# Side-chain replacements in a nanobody against a Chitinophaga acetyltransferase

Target, an acetyltransferase from Chitinophaga (possibly one domain of the protein): MENQTKKNIVIIGSSGHAMVAADIISLMPEYHIAGFTDASRPPGTLCRGPLAVLGNENDLPQLLQAHHIRGGFIAIGDNWVRSLVAARIKALLPDFHFINAIHPSAILSPSLTIGSGNMIGANAVINAGTRIGNFTIINTSSCIEHDNILEDYASVAPGTITGGNVNIGAFTAVGIGAVIRHRINIGAHTIIGAGSLVLKDIPDYNTWYGSPAKMMGTRKAGDKYL

Starting nanobody: QVQLVESGGGLVQPGGSLRLSCAASGFTLNNEYMTWVRQAPGKGPEWIAVIVGGSTFYRTDSTKGRFTISRDNAKNTLYLQMTSLKPEDTALYYCAKLEIDEDDELIEYRGPGTQVTVSS

Computed backbone of the complex, before any changes:
């Protein structure tokens, strides 16, 4: 039997979130991590065992050739910042391949549709008929029920639980341990506070907290929430 | 050293047009995250638009269709074309270079700004 060739990939970012992503990707047999990029750390900085920062994201064209890199993963937790990085990489490298980082313990329905650049954490469950866009984060031990829609750059933090037919708009962040009743629509660019119980539809550009969740304010695209 | 110098502000009547310029030195504009930000009296800063790699990535709703961000890499200059100006557009306008730090936070390096005043 011939040896399988792993695809060399780069991780963009070298924060704590990037170490989580690196652990997930290291468990996937099809990938080899060549190293990290980071705008604020010098090349050679060790991040995870022997793996180091190779350069910044503007260096990607050279790094891809030097390390035979076939793609990468944007390991940035903030949804807005992750989208800025994706836009830069697409502008520099239109053919760049964004992988999914999927923990082997995640339980994914065979009927799931999923884009690229997503992270799916340990013990996450995604049930039948759900559609996941691009560059989402479905974090540790989250449960996404049947026929959900998560739009591009949406994130659900650890322990989030949804009912069936829940829609989560682009760039929306759902806080740790939030619970969303079935058939709820949550708009884009919205923040759901940690531990919130969502019983009503929530519009775009909103912040809601509590049990039951209540409107706490409005927000603009790119406002900090982490 | 990053330096940004804005120009082109001034007094203009409602419905008028201005073109703001931002001359960059100490770095090259291509592939950098560049933005225009405005700050009206008594209000927080508002990102108007973000450009990266020659493409406008973000536009705030309040100026959508009226303001256009662009750049000229040969002149190392960022532009904001403003049309159909309204009194509520009165603000100090800055250009900024955005960087992402090791904690995935945006850091802003900005110029001193140029005043735009829209009034009869």
């Amino acid at each position: 039997m011939e040896n399988q060739t792993k695809k060399n990939i780069v991780i963009i970012g070298s924060s704590g979130h990037a170490m989580v992503a690196a652990d997930i990707i290291s468990l996937m047999p099809e990938y080899h991590i060549a190293g990290f990029t980071d705008a604020s750390r010098p090349p050679g900085t060790l991040c995870r065992g022997p793996l180091a920062v190779l350069g910044n994201e503007n260096d990607l064209p050279q790094l891809l050739q030097a390390h035979h890199i076939r793609g990468g993963f944007i390991a940035i937790g903030d949804n807005w910042v992750r989208s800025l990085v994706a836009a830069r990489i697409k502008a520099l490298l239109p053919d760049f391949h964004f992988i999914n980082a999927i923990h082997p313990s995640a339980i994914l329905s065979p009927s799931l549709t999923i884009g690229s650049g997503n992270m799916i954490g340990a013990n996450a469950v995604i049930n039948a008929g759900t559609r996941i866009g691009n560059f989402t984060i479905i974090n540790t031990s989250s449960c996404i029920e049947h026929d959900n829609i998560l739009e591009d750059y949406a994130s659900v933090a650890p322990g989030t639980i949804t009912g069936g037919n829940v829609n989560i708009g682009a760039f929306t962040a759902v806080g740790i341990g939030a619970v969303i009743r079935h058939r709820i629509n949550i708009g884009a660019h919205t923040i759901i506070g940690a531990g919130s119980l969502v019983l009503k539809d929530i519009p775009d550009y909103n912040t809601w907290y509590g049990s039951p969740a209540k409107m706490m304010g409005t927000r603009k695209a790119g406002d900090k929430y982490l | 050293q990053v330096q940004l110098v804005e120009s082109g502000g001034g007094l203009v009547q409602p419905g008028g047009s201005l073109r703001l310029s931002c001359a960059a030195s100490g770095f090259t504009l291509n592939n950098e995250y560049m933005t225009w930000v405005r700050q009206a009296p008594g209000k927080g800063p508002e990102w108007i638009a973000v450009i990266v790699g020659g493409s406008t990535f973000y536009r705030t709703d309040s100026t959508k269709g009226r303001f256009t961000i662009s750049r000229d890499n040969a002149k190392n200059t960022l532009y904001l074309q403003m049309t159909s100006l309204k009194p509520e557009d009165t603000a100090l306008y800055y250009c900024a270079k955005l960087e992402i730090d090791e904690d995935d936070e945006l850091i802003e390096y900005r110029g001193p700004g140029t005043q735009v005043t829209v009034s009869s």

The site centred on a target helix bearing the nonpolar W80, V81, L84 and A87, followed by the charged R88. Around it lay the target's E57 and loops containing S15, S40, I76 and K220 to K224. The starting nanobody met the helix with all three of its binding loops (CDR1, CDR2 and CDR3) and with framework residue W47. Residues are numbered sequentially along each chain, not by an antibody convention.

All structures, and all judgments of whether binding rose, fell or held, were computed rather than measured. Each step was made on the current lead, meaning the best design so far, and compared with it.

1. The first step combined N31D in CDR1 with V52Q in CDR2. The backbone of binder N31 had hydrogen-bonded to target R88, and V52 had rested against target A87 and R88. Binding was expected to be far weaker than that of the starting design, which remained the lead. No reliable pose emerged, so the new contacts were unknown. A longer, polar glutamine may have fitted poorly where valine met the helix, but the two effects could not be separated.

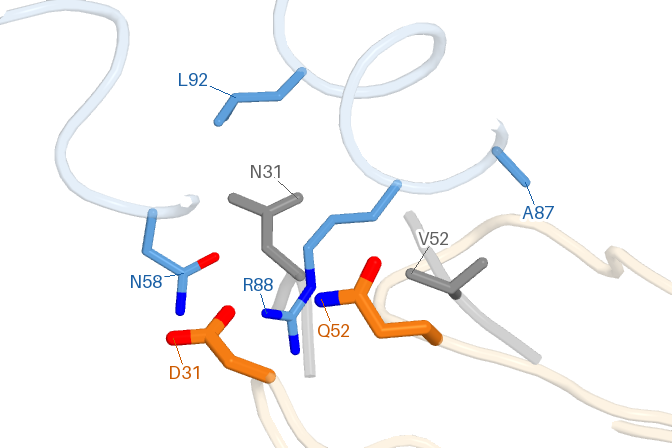
V52Q and N31D are shown with old side chains in gray, new ones in orange, and target N58, A87, R88 and L92 in blue. Each close-up shows one of several predicted models, with close polar atoms joined by dashes; the text counts only contacts that most of the models share.

2. N31E was paired with D104T in CDR3. N31 had made its backbone bond to target R88, while D104 had hydrogen-bonded to target S15 and lain against I76. The variant was predicted to be a much worse binder than the current lead and was set aside. It could not be placed on the target with confidence. Removing the carboxylate, a good partner for a serine hydroxyl, was one possible cause, although N31E may also have contributed.

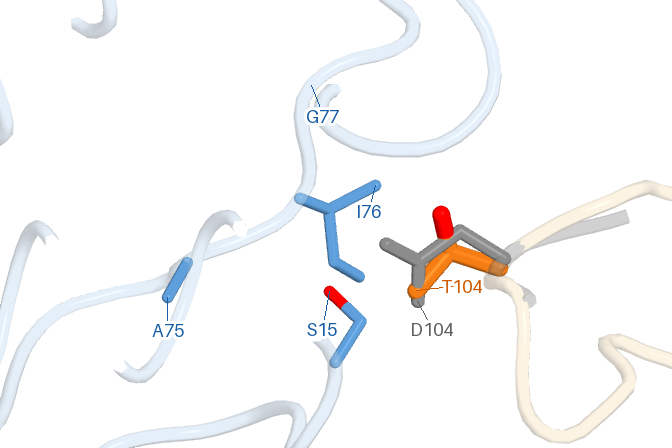
D104T is shown with target S15, A75, I76 and G77.

3. G53E in CDR2 accompanied I100N in CDR3. G53 had only grazed target A91, whereas I100 had packed against target V81. Modelled engagement with the target faded sharply, and neither replacement was kept. With no dependable pose, the cause stayed uncertain: glutamate added bulk and charge close to the helix, and asparagine put an amide in place of a hydrophobic contact.

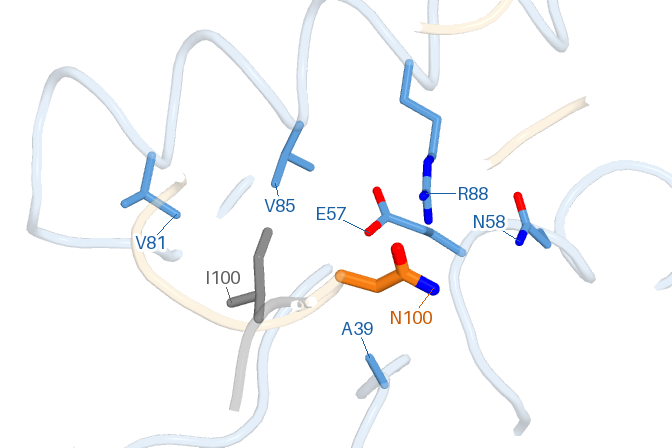
I100N, laid onto the earlier design's pose, is shown with target A39, E57, N58, V81, V85 and R88.

4. Y58V replaced a CDR2 tyrosine that had lain against target W80 and A221. Predicted affinity was reduced, so the tyrosine stayed. V58 made no persistent contact, probably because its short side chain could not span the distance that the aromatic ring had covered.

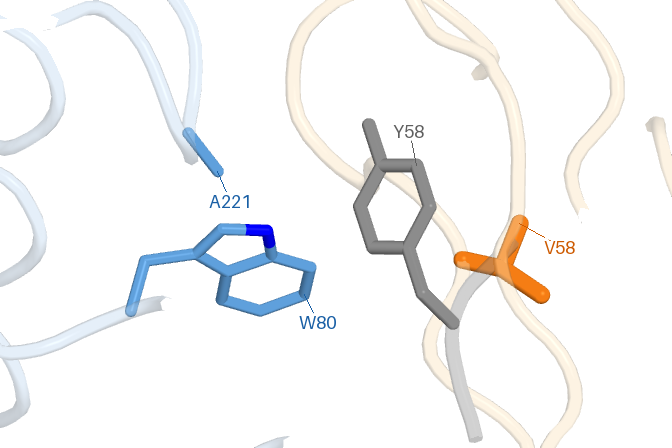
Y58V is shown with target W80 and A221.

5. E102A replaced a CDR3 glutamate whose backbone had hydrogen-bonded to target S40. Binding was expected to be stronger, and this variant became the current lead. A102 kept the backbone bond and also packed against target R41. A main-chain bond does not require a carboxylate, so alanine apparently gave up little and may have let the loop settle more snugly.

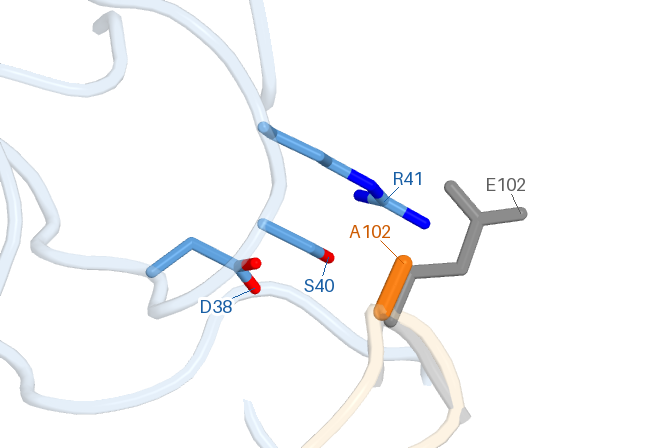
E102A is shown with target D38, S40 and R41.

6. N31I, F57H and A102E were made together, the last reversing step 5. In the lead, N31 had touched target R88 and L92, F57 in CDR2 had covered target W80, S83, L84 and A87, and A102 had met target S40 and R41. The variant was predicted to be a better binder, and all three replacements were carried forward. I31 kept the contacts of asparagine, H57 touched only W80 and L84, and E102 lay against S40 and R41 without the backbone bond. Elsewhere, binder V50 reached target L84, and binder R59 gained a main-chain hydrogen bond with target A221 and a salt bridge with D223. Binder Y58 lost its contacts, and L106 left target L84. The smaller histidine may have allowed a favorable shift of CDR2, but no single replacement could be credited.

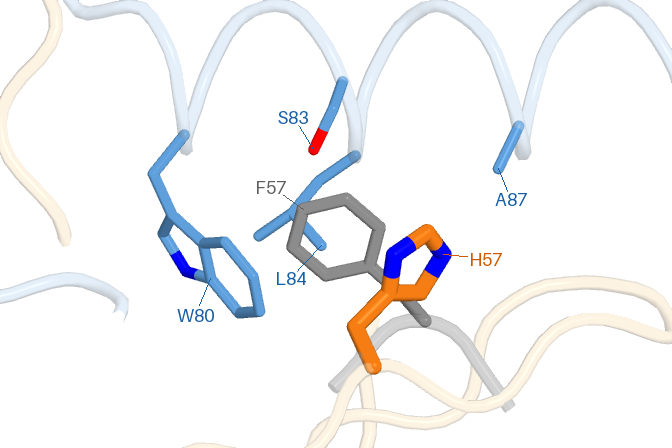
F57H, with the old binder laid onto the new pose, is shown with target W80, S83, L84 and A87.

7. I31S and E32Q altered adjacent CDR1 residues. I31 had bonded to target R88 through its backbone and touched L92, while E32 had formed a salt bridge with R88. Predicted engagement weakened, and the lead was unchanged. S31 retained the backbone bond but lost L92, and Q32 held R88 by a hydrogen bond alone. The loss of charge pairing, of nonpolar contact, or of both could have accounted for the decline.

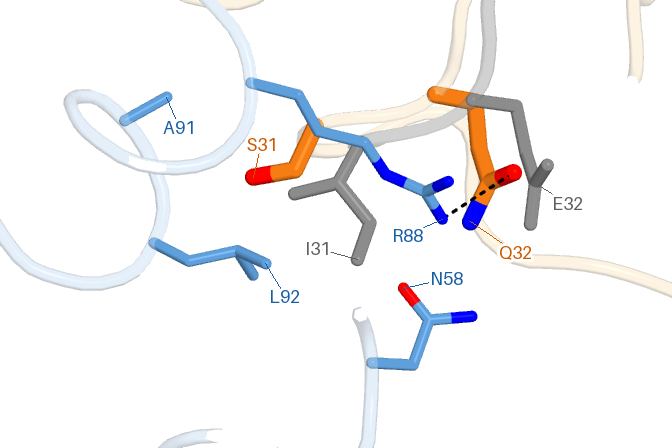
I31S and E32Q are shown with target N58, R88, A91 and L92.

8. V50F in CDR2 was combined with D101P in CDR3. V50 had packed against target L84, and D101 had just brushed target S40. Computed affinity was greatly reduced, and the pair was dropped. No trustworthy pose was available to show why. Phenylalanine may have crowded a space suited to valine, or proline may have distorted CDR3 by restricting its backbone.

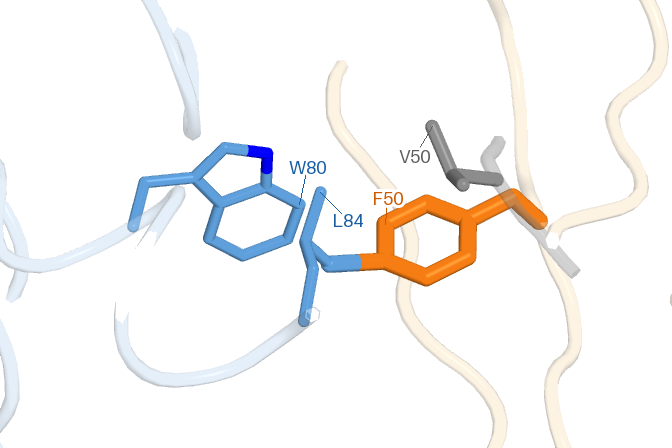
V50F is shown with target W80 and L84.

9. I100T changed only the isoleucine that had rested on target V81. Binding was expected to be far weaker than the current lead's, so isoleucine was retained. T100 made merely glancing contacts with target A39, S40, E57, V81 and V85. Threonine branches like isoleucine but is smaller and carries a hydroxyl, which suggested that this position needed nonpolar bulk. The result with asparagine in step 3 was consistent with that reading.

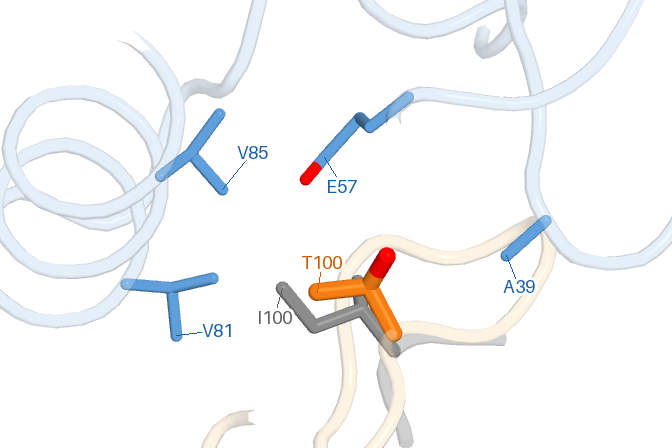
I100T is shown with target A39, E57, V81 and V85.

10. I31N restored the starting residue in CDR1, alongside E99T in CDR3. I31 had contacted target R88 and L92, whereas E99 had no stable partner on the target. The variant was predicted to be a better binder and became the current lead. N31 kept the backbone bond to R88 without touching L92, T99 lightly brushed target A39 and S40, and binder E102 stopped packing against S40. These contacts did not explain the gain. Removing a charge from the very acidic CDR3 might have helped, but neither replacement was tested alone.

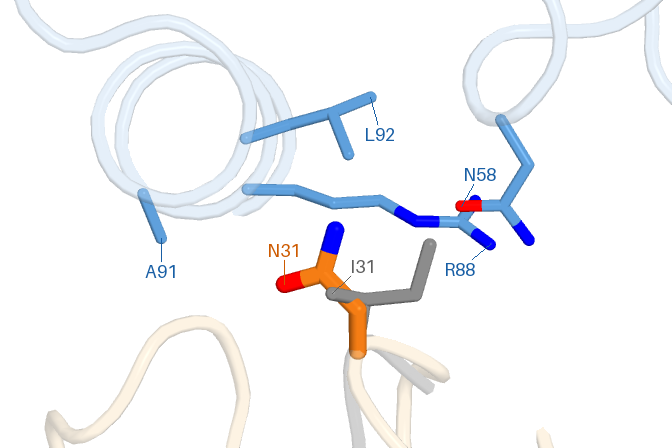
I31N is shown with target N58, R88, A91 and L92.

11. Y33H, R59K and D103R changed one residue in each CDR. Y33 had hydrogen-bonded to target E57 and packed against L84, V85 and R88. R59 had touched target W80, hydrogen-bonded to A221 and paired with D223, while D103 had no lasting contact. Modelled engagement fell steeply, and none of the three was kept. The complex could not be modelled confidently. Histidine lacks the reach of tyrosine, and lysine lacks the broad hydrogen-bonding group of arginine, but the charge reversal at 103 could also have mattered.

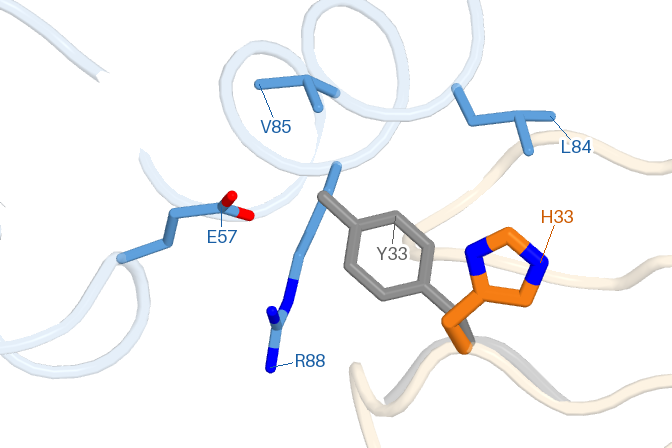
Y33H, laid onto the earlier design's pose, is shown with target E57, L84, V85 and R88.

12. Y33P replaced the same tyrosine, with its contacts to target E57, L84, V85 and R88, on its own. Predicted affinity was greatly reduced, and the lead stood. P33 touched only R88. Binder V50 lost target W80 and L84, and H57 lost L84, although binder W47 and V52 gained contacts with target A221 and A87, respectively. Tyrosine probably anchored this region through both ring and hydroxyl, and proline may also have strained the backbone.

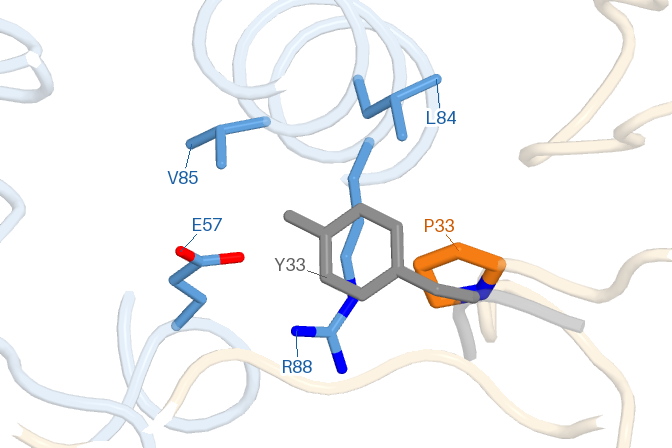
Y33P is shown with target E57, L84, V85 and R88.

13. R59Y replaced the CDR2 arginine that had engaged target W80, A221 and D223. Binding was expected to be weaker, so arginine stayed. Y59 found no steady partner. Among other shifts, the salt bridge from binder E46 to target K220 became a simple packing contact, and binder H57 gained a hydrogen bond to target S83. A neutral ring could not pair with the charge of D223, which probably loosened the hold on that target loop.

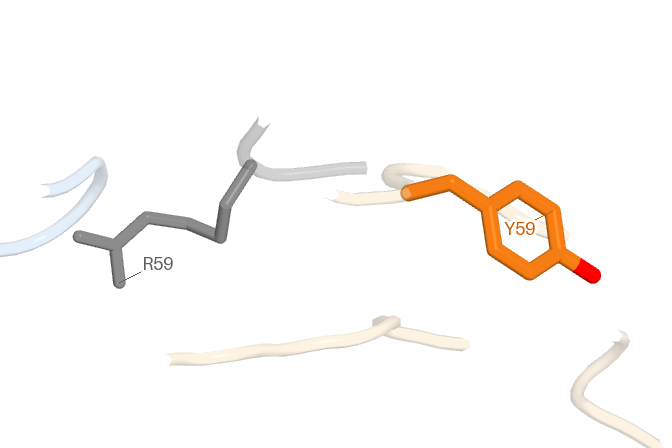
R59Y is shown with the old binder laid onto the new pose and no target residue near enough to be drawn.

14. G54D, H57F and I100V were introduced together. G54 had made no consistent contact, H57 had lain against target W80 and L84, and I100 had touched target V81 while its backbone bonded to S40. The variant was predicted to be a far worse binder and was discarded. D54 remained without a partner, F57 covered W80, S83, L84 and A87, and V100 kept V81 but lost the S40 bond. Binder W47, V52 and Y58 gained packing, while the links from binder E32, E46 and V50 to target N58, K220 and W80, respectively, disappeared. Broader coverage of the helix apparently did not offset the losses, though the responsible replacement could not be identified.

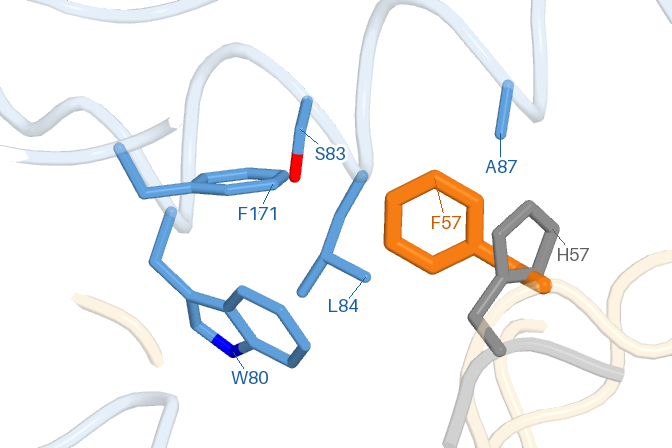
H57F, with the old binder laid onto the new pose, is shown with target W80, S83, L84, A87 and F171.

15. N31E was combined with V52Y and G53I. N31 had bonded to target R88 through its backbone, V52 had packed against R88, and G53 had skimmed target A87 and A91. Predicted engagement dropped sharply, and the lead was retained. No convincing pose was found. Two larger side chains so near the helix may have caused crowding, although N31E, also present in step 2, could not be excluded as a cause.

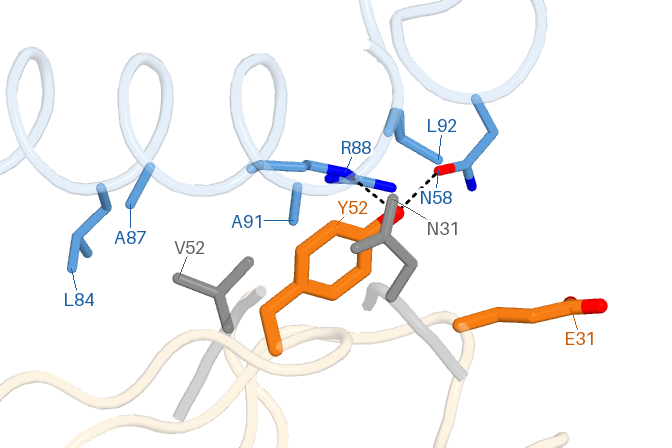
V52Y and N31E are shown with target N58, L84, A87, R88, A91 and L92.

The best design overall was the lead from step 10: QVQLVESGGGLVQPGGSLRLSCAASGFTLNNEYMTWVRQAPGKGPEWIAVIVGGSTHYRTDSTKGRFTISRDNAKNTLYLQMTSLKPEDTALYYCAKLTIDEDDELIEYRGPGTQVTVSS

Because positions 31 and 102 had returned to their original residues, it differed from the start only by F57H and E99T. It was predicted to bind far better than the starting nanobody, and its interface was modelled with confidence.

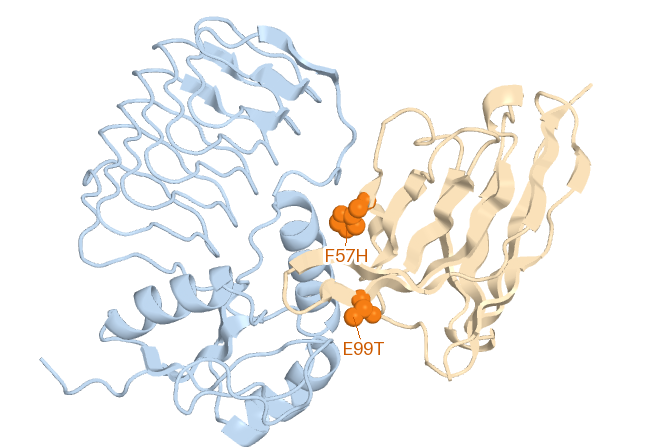
The final complex is shown with the target in pale blue, the binder in pale orange, and side chains that differ from the start as orange spheres.

Taken together, the predictions favored a binder that covered the target helix from W80 to R88 with nonpolar groups and secured the edges with polar bonds. The clearest preferences were for tyrosine at binder position 33, spanning the helix and target E57, and for the hydrophobic bulk of isoleucine at 100, against target V81. Arginine was favored at 59, opposite target A221 and D223, and tyrosine was preferred to valine at 58 in the starting design. Position 102 accepted either alanine or glutamate.

Combined replacements gave less certain support for acidic residues at binder positions 32 and 104, facing target R88 and S15, and for histidine at 57, threonine at 99 and small residues at 50, 52 and 53. The predictions argued against shrinking the anchors at 33 and 100 or removing the charged partners of target R88 and D223, and, more tentatively, against pressing bulky CDR2 side chains toward the helix.